# Side-chain replacements in a nanobody against a bacterial nucleotidyltransferase domain protein

The site posed a problem of mixed chemistry: a helical surface crowded with acidic and basic side chains lay beside a loop bearing proline and aromatic rings. A binder had to cover the nonpolar patches while leaving the charged groups access to water or a suitable partner. The target was a bacterial polymerase beta nucleotidyltransferase domain-containing protein, and the binder was a nanobody.

Target sequence: MTLLQRLDRERVERREALRLEVRQQLRDVLRRLNPASEVVIFGSVAEPFHFTETSDIDLALAAEPAGLSIYQLTGLLAEEMGRPVDVILLSECRFRDRILEEGELWTLPR

Starting nanobody: QVQLQESGGGLVEAGGSLRLSCLGSGLLSSFIAVGWFRQAPGKEREFVASIVRSGRKTNYADSVKGRFTISRDNAKNTVYLQMSSLKPEDTAVYYCAGVFETGRVVWGQGTQVTVSS

Residues are numbered sequentially along each chain, without an antibody numbering scheme. All structures and outcomes here are a model's predictions and have not been verified by experiment.

In the starting complex, the nanobody's framework met the target's helical face around Asp8 and Val12, CDR2 lay against the loop from Glu47 to His50, and CDR3 reached Glu13, Glu16 and Phe49. Each round changed nanobody residues in the best design so far, called the reference.

## Round 1: Arg104 to Asn and Val105 to Tyr

Relative to the starting design, these CDR3 replacements seemed to disfavor complex formation and were dropped. Arg104 had only grazed the target's Glu13, and Asn made no lasting contact. Val105 had packed against Glu13 and formed a backbone hydrogen bond with it. Tyr spread onto the target's Val12, Glu16 and Phe49 as well, but that bond disappeared, as did one from framework Arg45 to the target's Asp8. The larger ring may have unsettled the neighboring contacts.

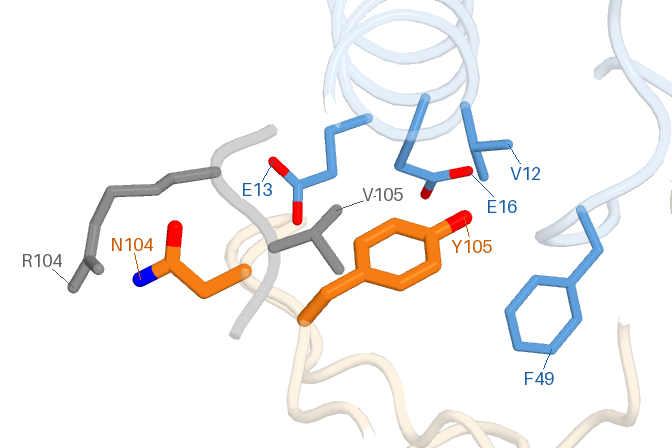
Arg104 to Asn and Val105 to Tyr, with old side chains in gray, new ones in orange and the target's Val12, Glu13, Glu16 and Phe49 in blue. Only one of the repeated predictions is pictured each time, with dashes for its possible hydrogen bonds; the discussion ignores those that don't recur across predictions.

## Round 2: Val99 to Lys and Arg104 to Lys

This CDR3 variant was predicted to bind far less avidly than the reference and was discarded. Val99 had rested on the target's Glu16 and Phe49, while Arg104 was peripheral. The variant could not be placed reliably, so its contacts were unknown. A charge beside the Phe49 ring was a plausible liability, although the two replacements were not separated.

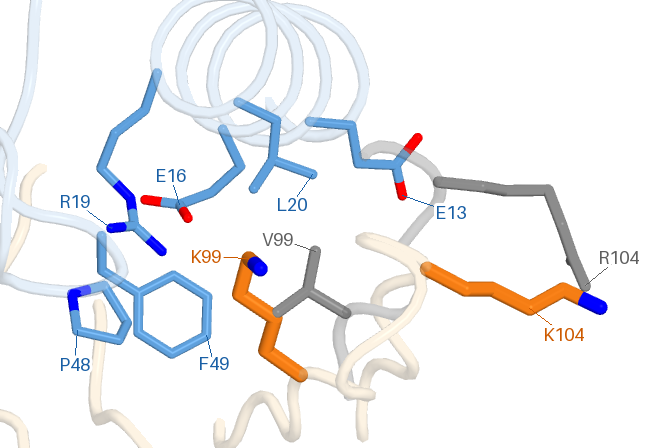
Val99 to Lys and Arg104 to Lys near the target's Glu13, Glu16, Pro48 and Phe49.

## Round 3: Ser50 to Phe and Gly103 to Phe

With these replacements, predicted binding improved, and the variant became the reference. In CDR2, Ser50 had packed only against the target's Phe49, whereas Phe covered Glu47, Pro48, Phe49 and His50. In CDR3, Gly103 had skimmed the target's helix, whereas Phe lay across Glu16, Arg19, Leu20 and Arg23.

Both rings probably buried exposed nonpolar surface, which includes the carbon stems of glutamate and arginine. The nanobody also gained hydrogen bonds from Asn59 to the target's Glu47 and from Trp107 to its Glu13. Neither replacement could be credited alone.

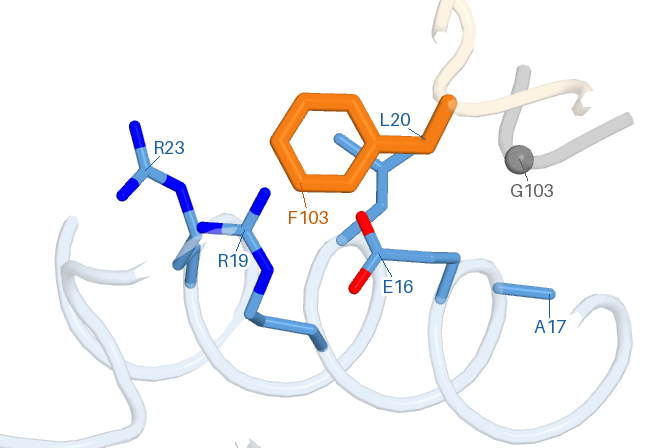
Gly103 to Phe beside the target's Glu16, Arg19, Leu20 and Arg23.

## Round 4: Phe50 to Ser and Val105 to Phe

This pair appeared to disfavor complex formation, so the reference stood. Ser50 shrank the CDR2 footprint on the target's loop back to Phe49. Phe105 added the target's Val12 and Phe49 to the Glu13 and Glu16 that Val had touched, but the nanobody's Phe103 lost its hold on the target's Arg19 and Arg23. As in round 1, a ring at 105 accompanied losses elsewhere, though removing Phe50 could equally have explained the result.

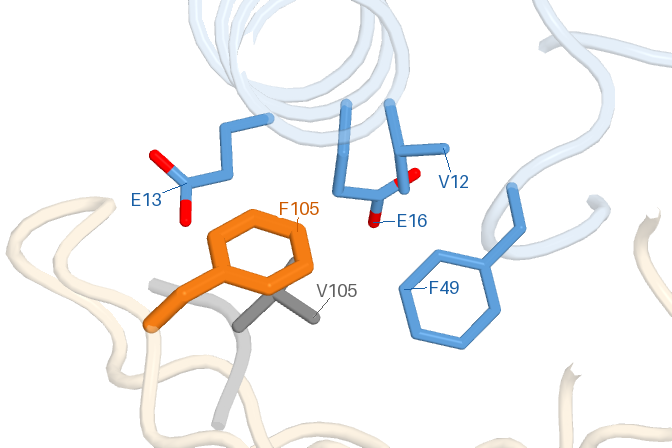
Val105 to Phe among the target's Val12, Glu13, Glu16 and Phe49.

## Round 5: Val99 to Leu

The Leu99 variant was expected to bind more avidly than the reference and replaced it. In the reference, this CDR3 valine had packed only on the target's Phe49, while Leu also reached Glu16 and Pro48. As the sole replacement, it accounted for the gain, probably because its extra carbon filled space between helix and loop without introducing a polar group.

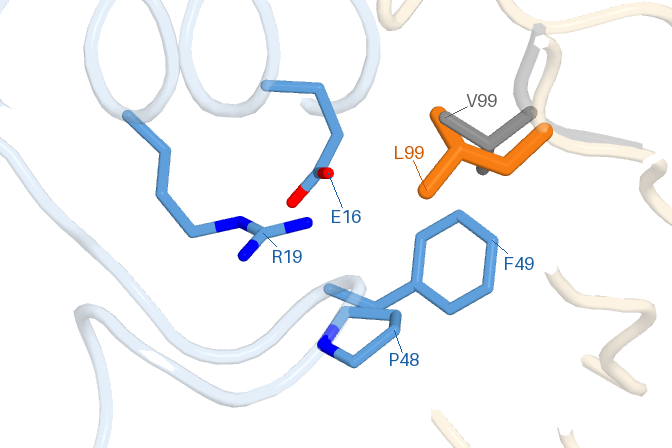
Val99 to Leu among the target's Glu16, Arg19, Pro48 and Phe49.

## Round 6: Leu99 to Arg

With Arg99, modelled binding weakened sharply, and Leu was kept. The leucine's packing on the target's Glu16, Pro48 and Phe49 gave way to a complex with no dependable arrangement. Although Glu16 offered an opposite charge, the likelier reading was that this space could not accommodate a long, strongly hydrated side chain. The Lys99 variant had pointed the same way.

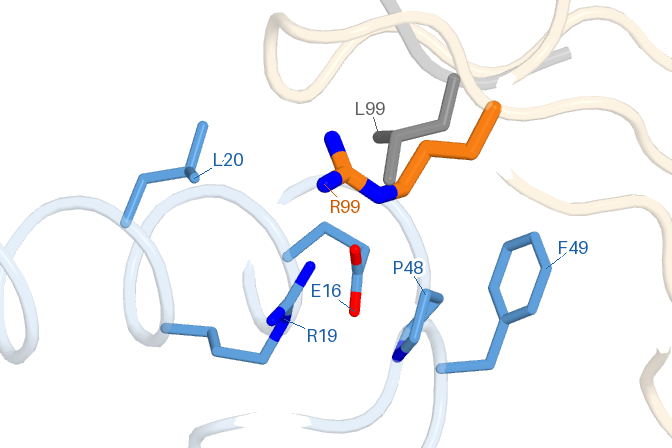
Leu99 to Arg near the target's Glu16, Arg19, Pro48 and Phe49.

## Round 7: Thr102 to Phe and Phe103 to Leu

These CDR3 replacements seemed to disfavor complex formation strongly and were rejected. Thr102 had brushed the target's Leu20, while Phe103 had spanned Glu16, Arg19, Leu20 and Arg23. No trustworthy pose emerged. Leu may have lacked the flat surface needed there, or the new ring at 102 may have disturbed the loop.

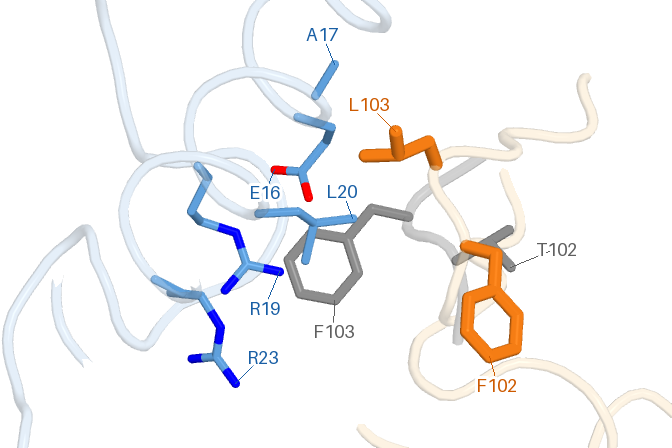
Thr102 to Phe and Phe103 to Leu by the target's Glu16, Arg19, Leu20 and Arg23.

## Round 8: Phe50 to Trp and Asn59 to Gln

This CDR2 variant was predicted to bind less avidly than the reference and was set aside. Trp50 hydrogen-bonded to the backbone of the target's Pro48 and packed on that residue, but gave up the contacts Phe had made with Glu47, Phe49 and His50. Gln59 bonded to the target's His50 where Asn had bonded to Glu47. Framework Phe47 also left the target's Phe49, suggesting that the new hydrogen bonds did not repay the lost packing.

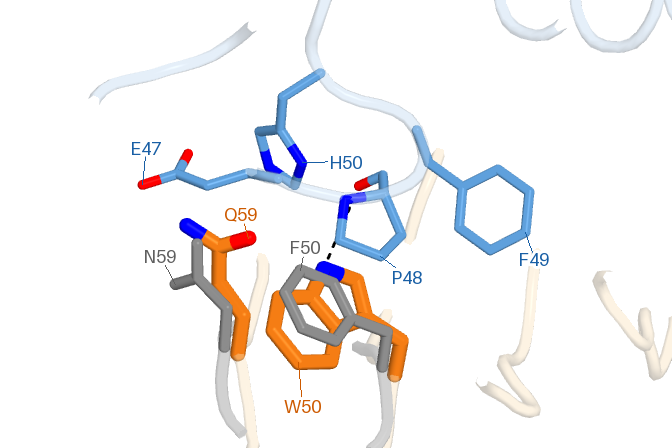
Phe50 to Trp and Asn59 to Gln against the target's loop from Glu47 to His50.

## Round 9: Ala97 to Val and Leu99 to Met

With this CDR3 pair, computed binding fell steeply, leaving the reference unchanged. Ala97 had sat just within reach of the target's Phe49, which Leu99 packed against along with Glu16 and Pro48. The variant's position was too uncertain to assign contacts. Both newcomers were nonpolar, so shape was the suspect: Val may have crowded Phe49, or flexible Met may have fitted poorly.

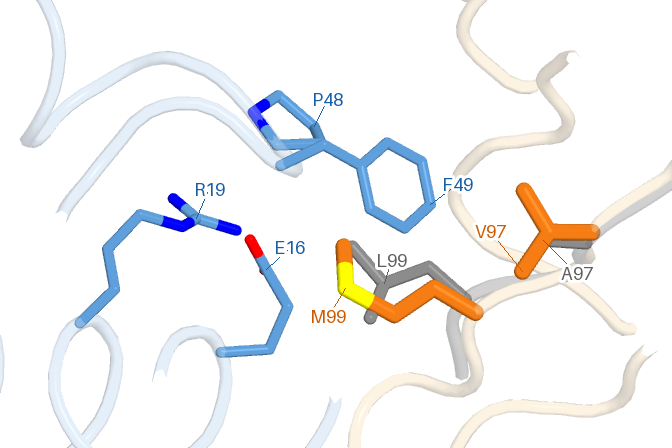
Ala97 to Val and Leu99 to Met near the target's Glu16, Pro48 and Phe49.

## Round 10: Asn59 to Ser and Phe100 to Leu

These replacements appeared to favor complex formation, and both were carried into the new reference. In CDR2, Ser59 gave up the hydrogen bond from Asn to the target's Glu47 and only grazed His50. Position 100 in CDR3 had no stable target contact as either Phe or Leu. The contacts did not explain the gain, but they suggested that the lost bond was dispensable.

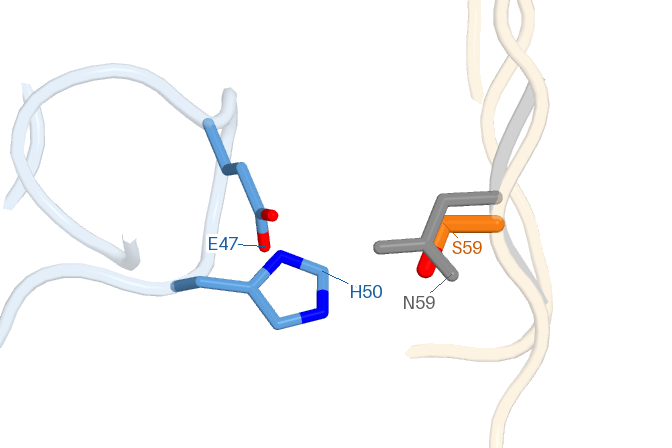
Asn59 to Ser beside the target's Glu47 and His50.

## Round 11: Ser59 to Asn and Val105 to Gly

This variant was expected to bind much less avidly than the reference and was not kept. Ser59 had contributed little contact, whereas Val105 had packed on the target's Glu13 and Glu16. The model gave no credible placement. Because earlier references had tolerated Asn59, suspicion fell mainly on Gly105, which removed a packing side chain and could have loosened CDR3.

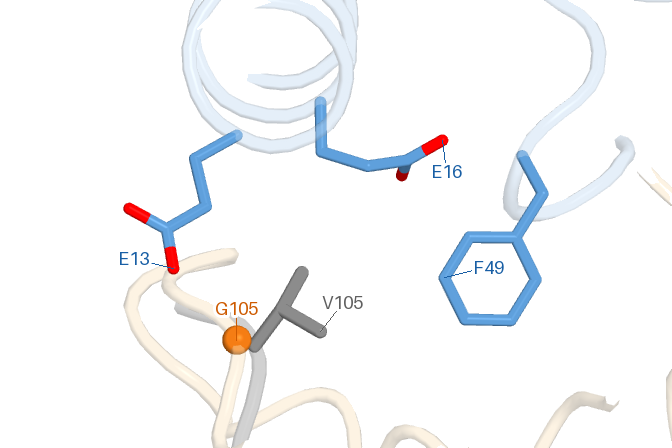
Val105 to Gly near the target's Glu13, Glu16 and Phe49.

## Round 12: Phe50 to Leu and Leu99 to Pro

With this pair, predicted binding dropped markedly, and the reference was retained. Leu50 kept the target's Pro48 and Phe49 but lost Glu47 and His50. Pro99 touched the target's Glu16 and Phe49, where Leu in this reference had touched Glu16 and Pro48. Framework Arg45 also lost its backbone bond to the target's Asp8. Reduced coverage of the loop and proline's constraint on the CDR3 backbone could both have contributed.

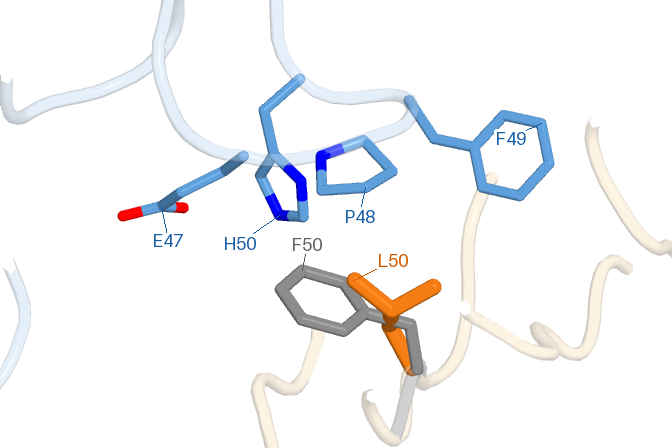
Phe50 to Leu against the target's Glu47, Pro48, Phe49 and His50.

## Round 13: Lys57 to Tyr and Phe103 to His

These replacements seemed to work heavily against complex formation and were dropped. In CDR2, Lys57 had formed a salt bridge with the target's Glu47 and a hydrogen bond to the backbone of Glu102. Tyr lost both, bonding instead to the backbone of Glu101 and packing on Glu101 and Glu102. His103 gained hydrogen bonds to the target's Glu16 and kept most of the old packing, but no longer reached Arg23. The new bonds apparently could not offset losing a complementary charge and a more hydrophobic ring.

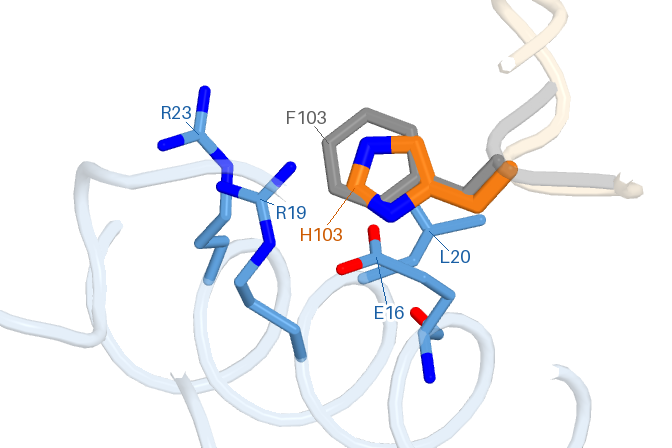
Phe103 to His beside the target's Glu16, Arg19, Leu20 and Arg23.

## Round 14: Phe50 to Lys and Thr102 to Tyr

This variant was predicted to bind far less avidly than the reference and was discarded. Phe50 had covered the target's loop from Glu47 to His50, and Thr102 had lightly touched its Leu20. No reliable complex was obtained. Lys may have been a poor partner for the loop's rings despite the nearby Glu47, and an aromatic residue at 102 was again a possible cause.

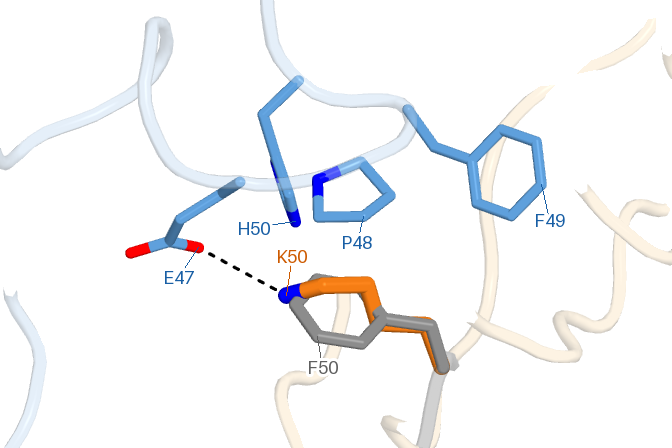
Phe50 to Lys near the target's Glu47, Pro48, Phe49 and His50.

## Round 15: Leu99 to Ala and Phe103 to Ile

With these CDR3 replacements, modelled binding weakened greatly, so neither was kept. Ala99 touched only the target's Phe49, in place of Glu16 and Pro48. Ile103 packed on the target's Ala17 and Leu20, abandoning Glu16, Arg19 and Arg23, and the nanobody's Lys57 lost its salt bridge to Glu47. Both smaller side chains were hydrophobic, which suggested that reach and shape mattered too.

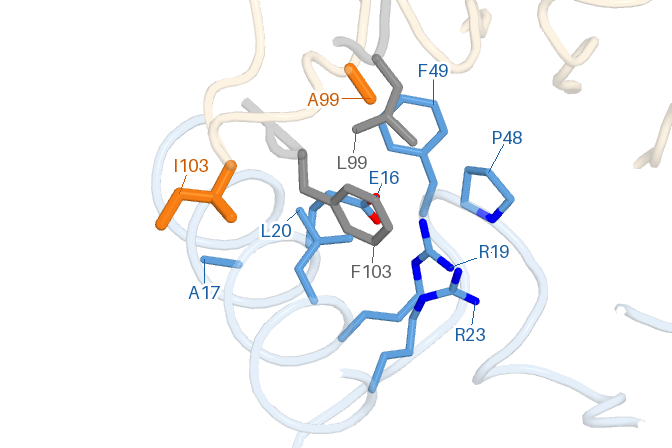
Leu99 to Ala and Phe103 to Ile among the target's Glu16, Ala17, Leu20, Pro48 and Phe49.

## Round 16: Gly35 to Met

This CDR1 replacement appeared to disfavor complex formation severely and was rejected. Gly35 had been in marginal contact with the target's Phe49, and the Met variant could not be positioned with confidence. The glycine probably left room that the target's ring or neighboring nanobody side chains needed.

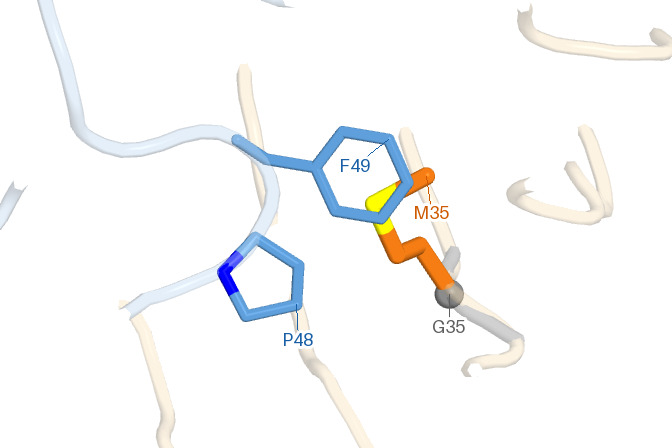
Gly35 to Met laid onto the reference's pose, near the target's Pro48 and Phe49.

## The resulting design

The best design was the reference from round 10, combining Ser50 to Phe, Asn59 to Ser, Val99 to Leu, Phe100 to Leu and Gly103 to Phe. It was predicted to bind far better than the starting nanobody, with a confidently modelled interface.

Final nanobody: QVQLQESGGGLVEAGGSLRLSCLGSGLLSSFIAVGWFRQAPGKEREFVAFIVRSGRKTSYADSVKGRFTISRDNAKNTVYLQMSSLKPEDTAVYYCAGLLETFRVVWGQGTQVTVSS

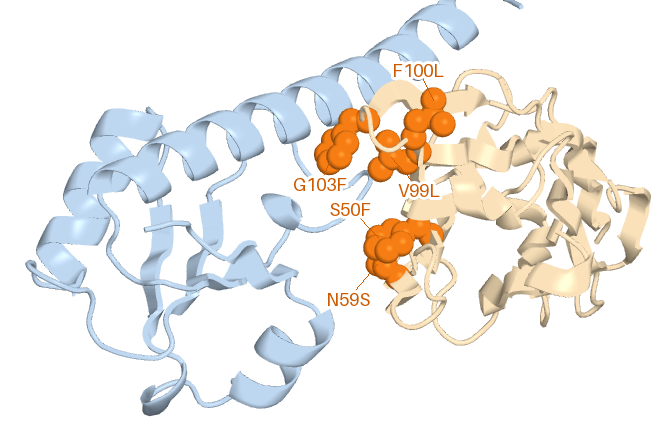
The final complex, with the target in pale blue, the nanobody in pale orange and side chains that differ from the start as orange spheres.

## What the predictions favored

The predictions favored closely fitted nonpolar side chains: Phe50 over the target's loop from Glu47 to His50, Leu99 between its Glu16 and Pro48, and Phe103 across its Leu20 and the flanking charged residues. Leu99 was the only gain isolated by a single replacement. The preferred design also kept compact Val105 against the target's helix and small Gly35 and Ala97 near its Phe49.

Around this core, the nanobody's Lys57 paired with the target's Glu47, Glu44 paired with Arg11, and Gln39 and Arg45 bonded to Asp8. Framework Phe37, Phe47 and Trp107 supplied further packing. These contacts were retained, but none was tested alone.

The clearest things to avoid, according to the predictions, were a positive charge at nanobody position 99 and bulk at 35. With less certainty, because the replacements came in pairs, the predictions also disfavored rings at 102 or 105, glycine at 105, the substitutes tried for Phe50, Lys57 and Phe103, and new hydrogen bonds obtained at the expense of packing.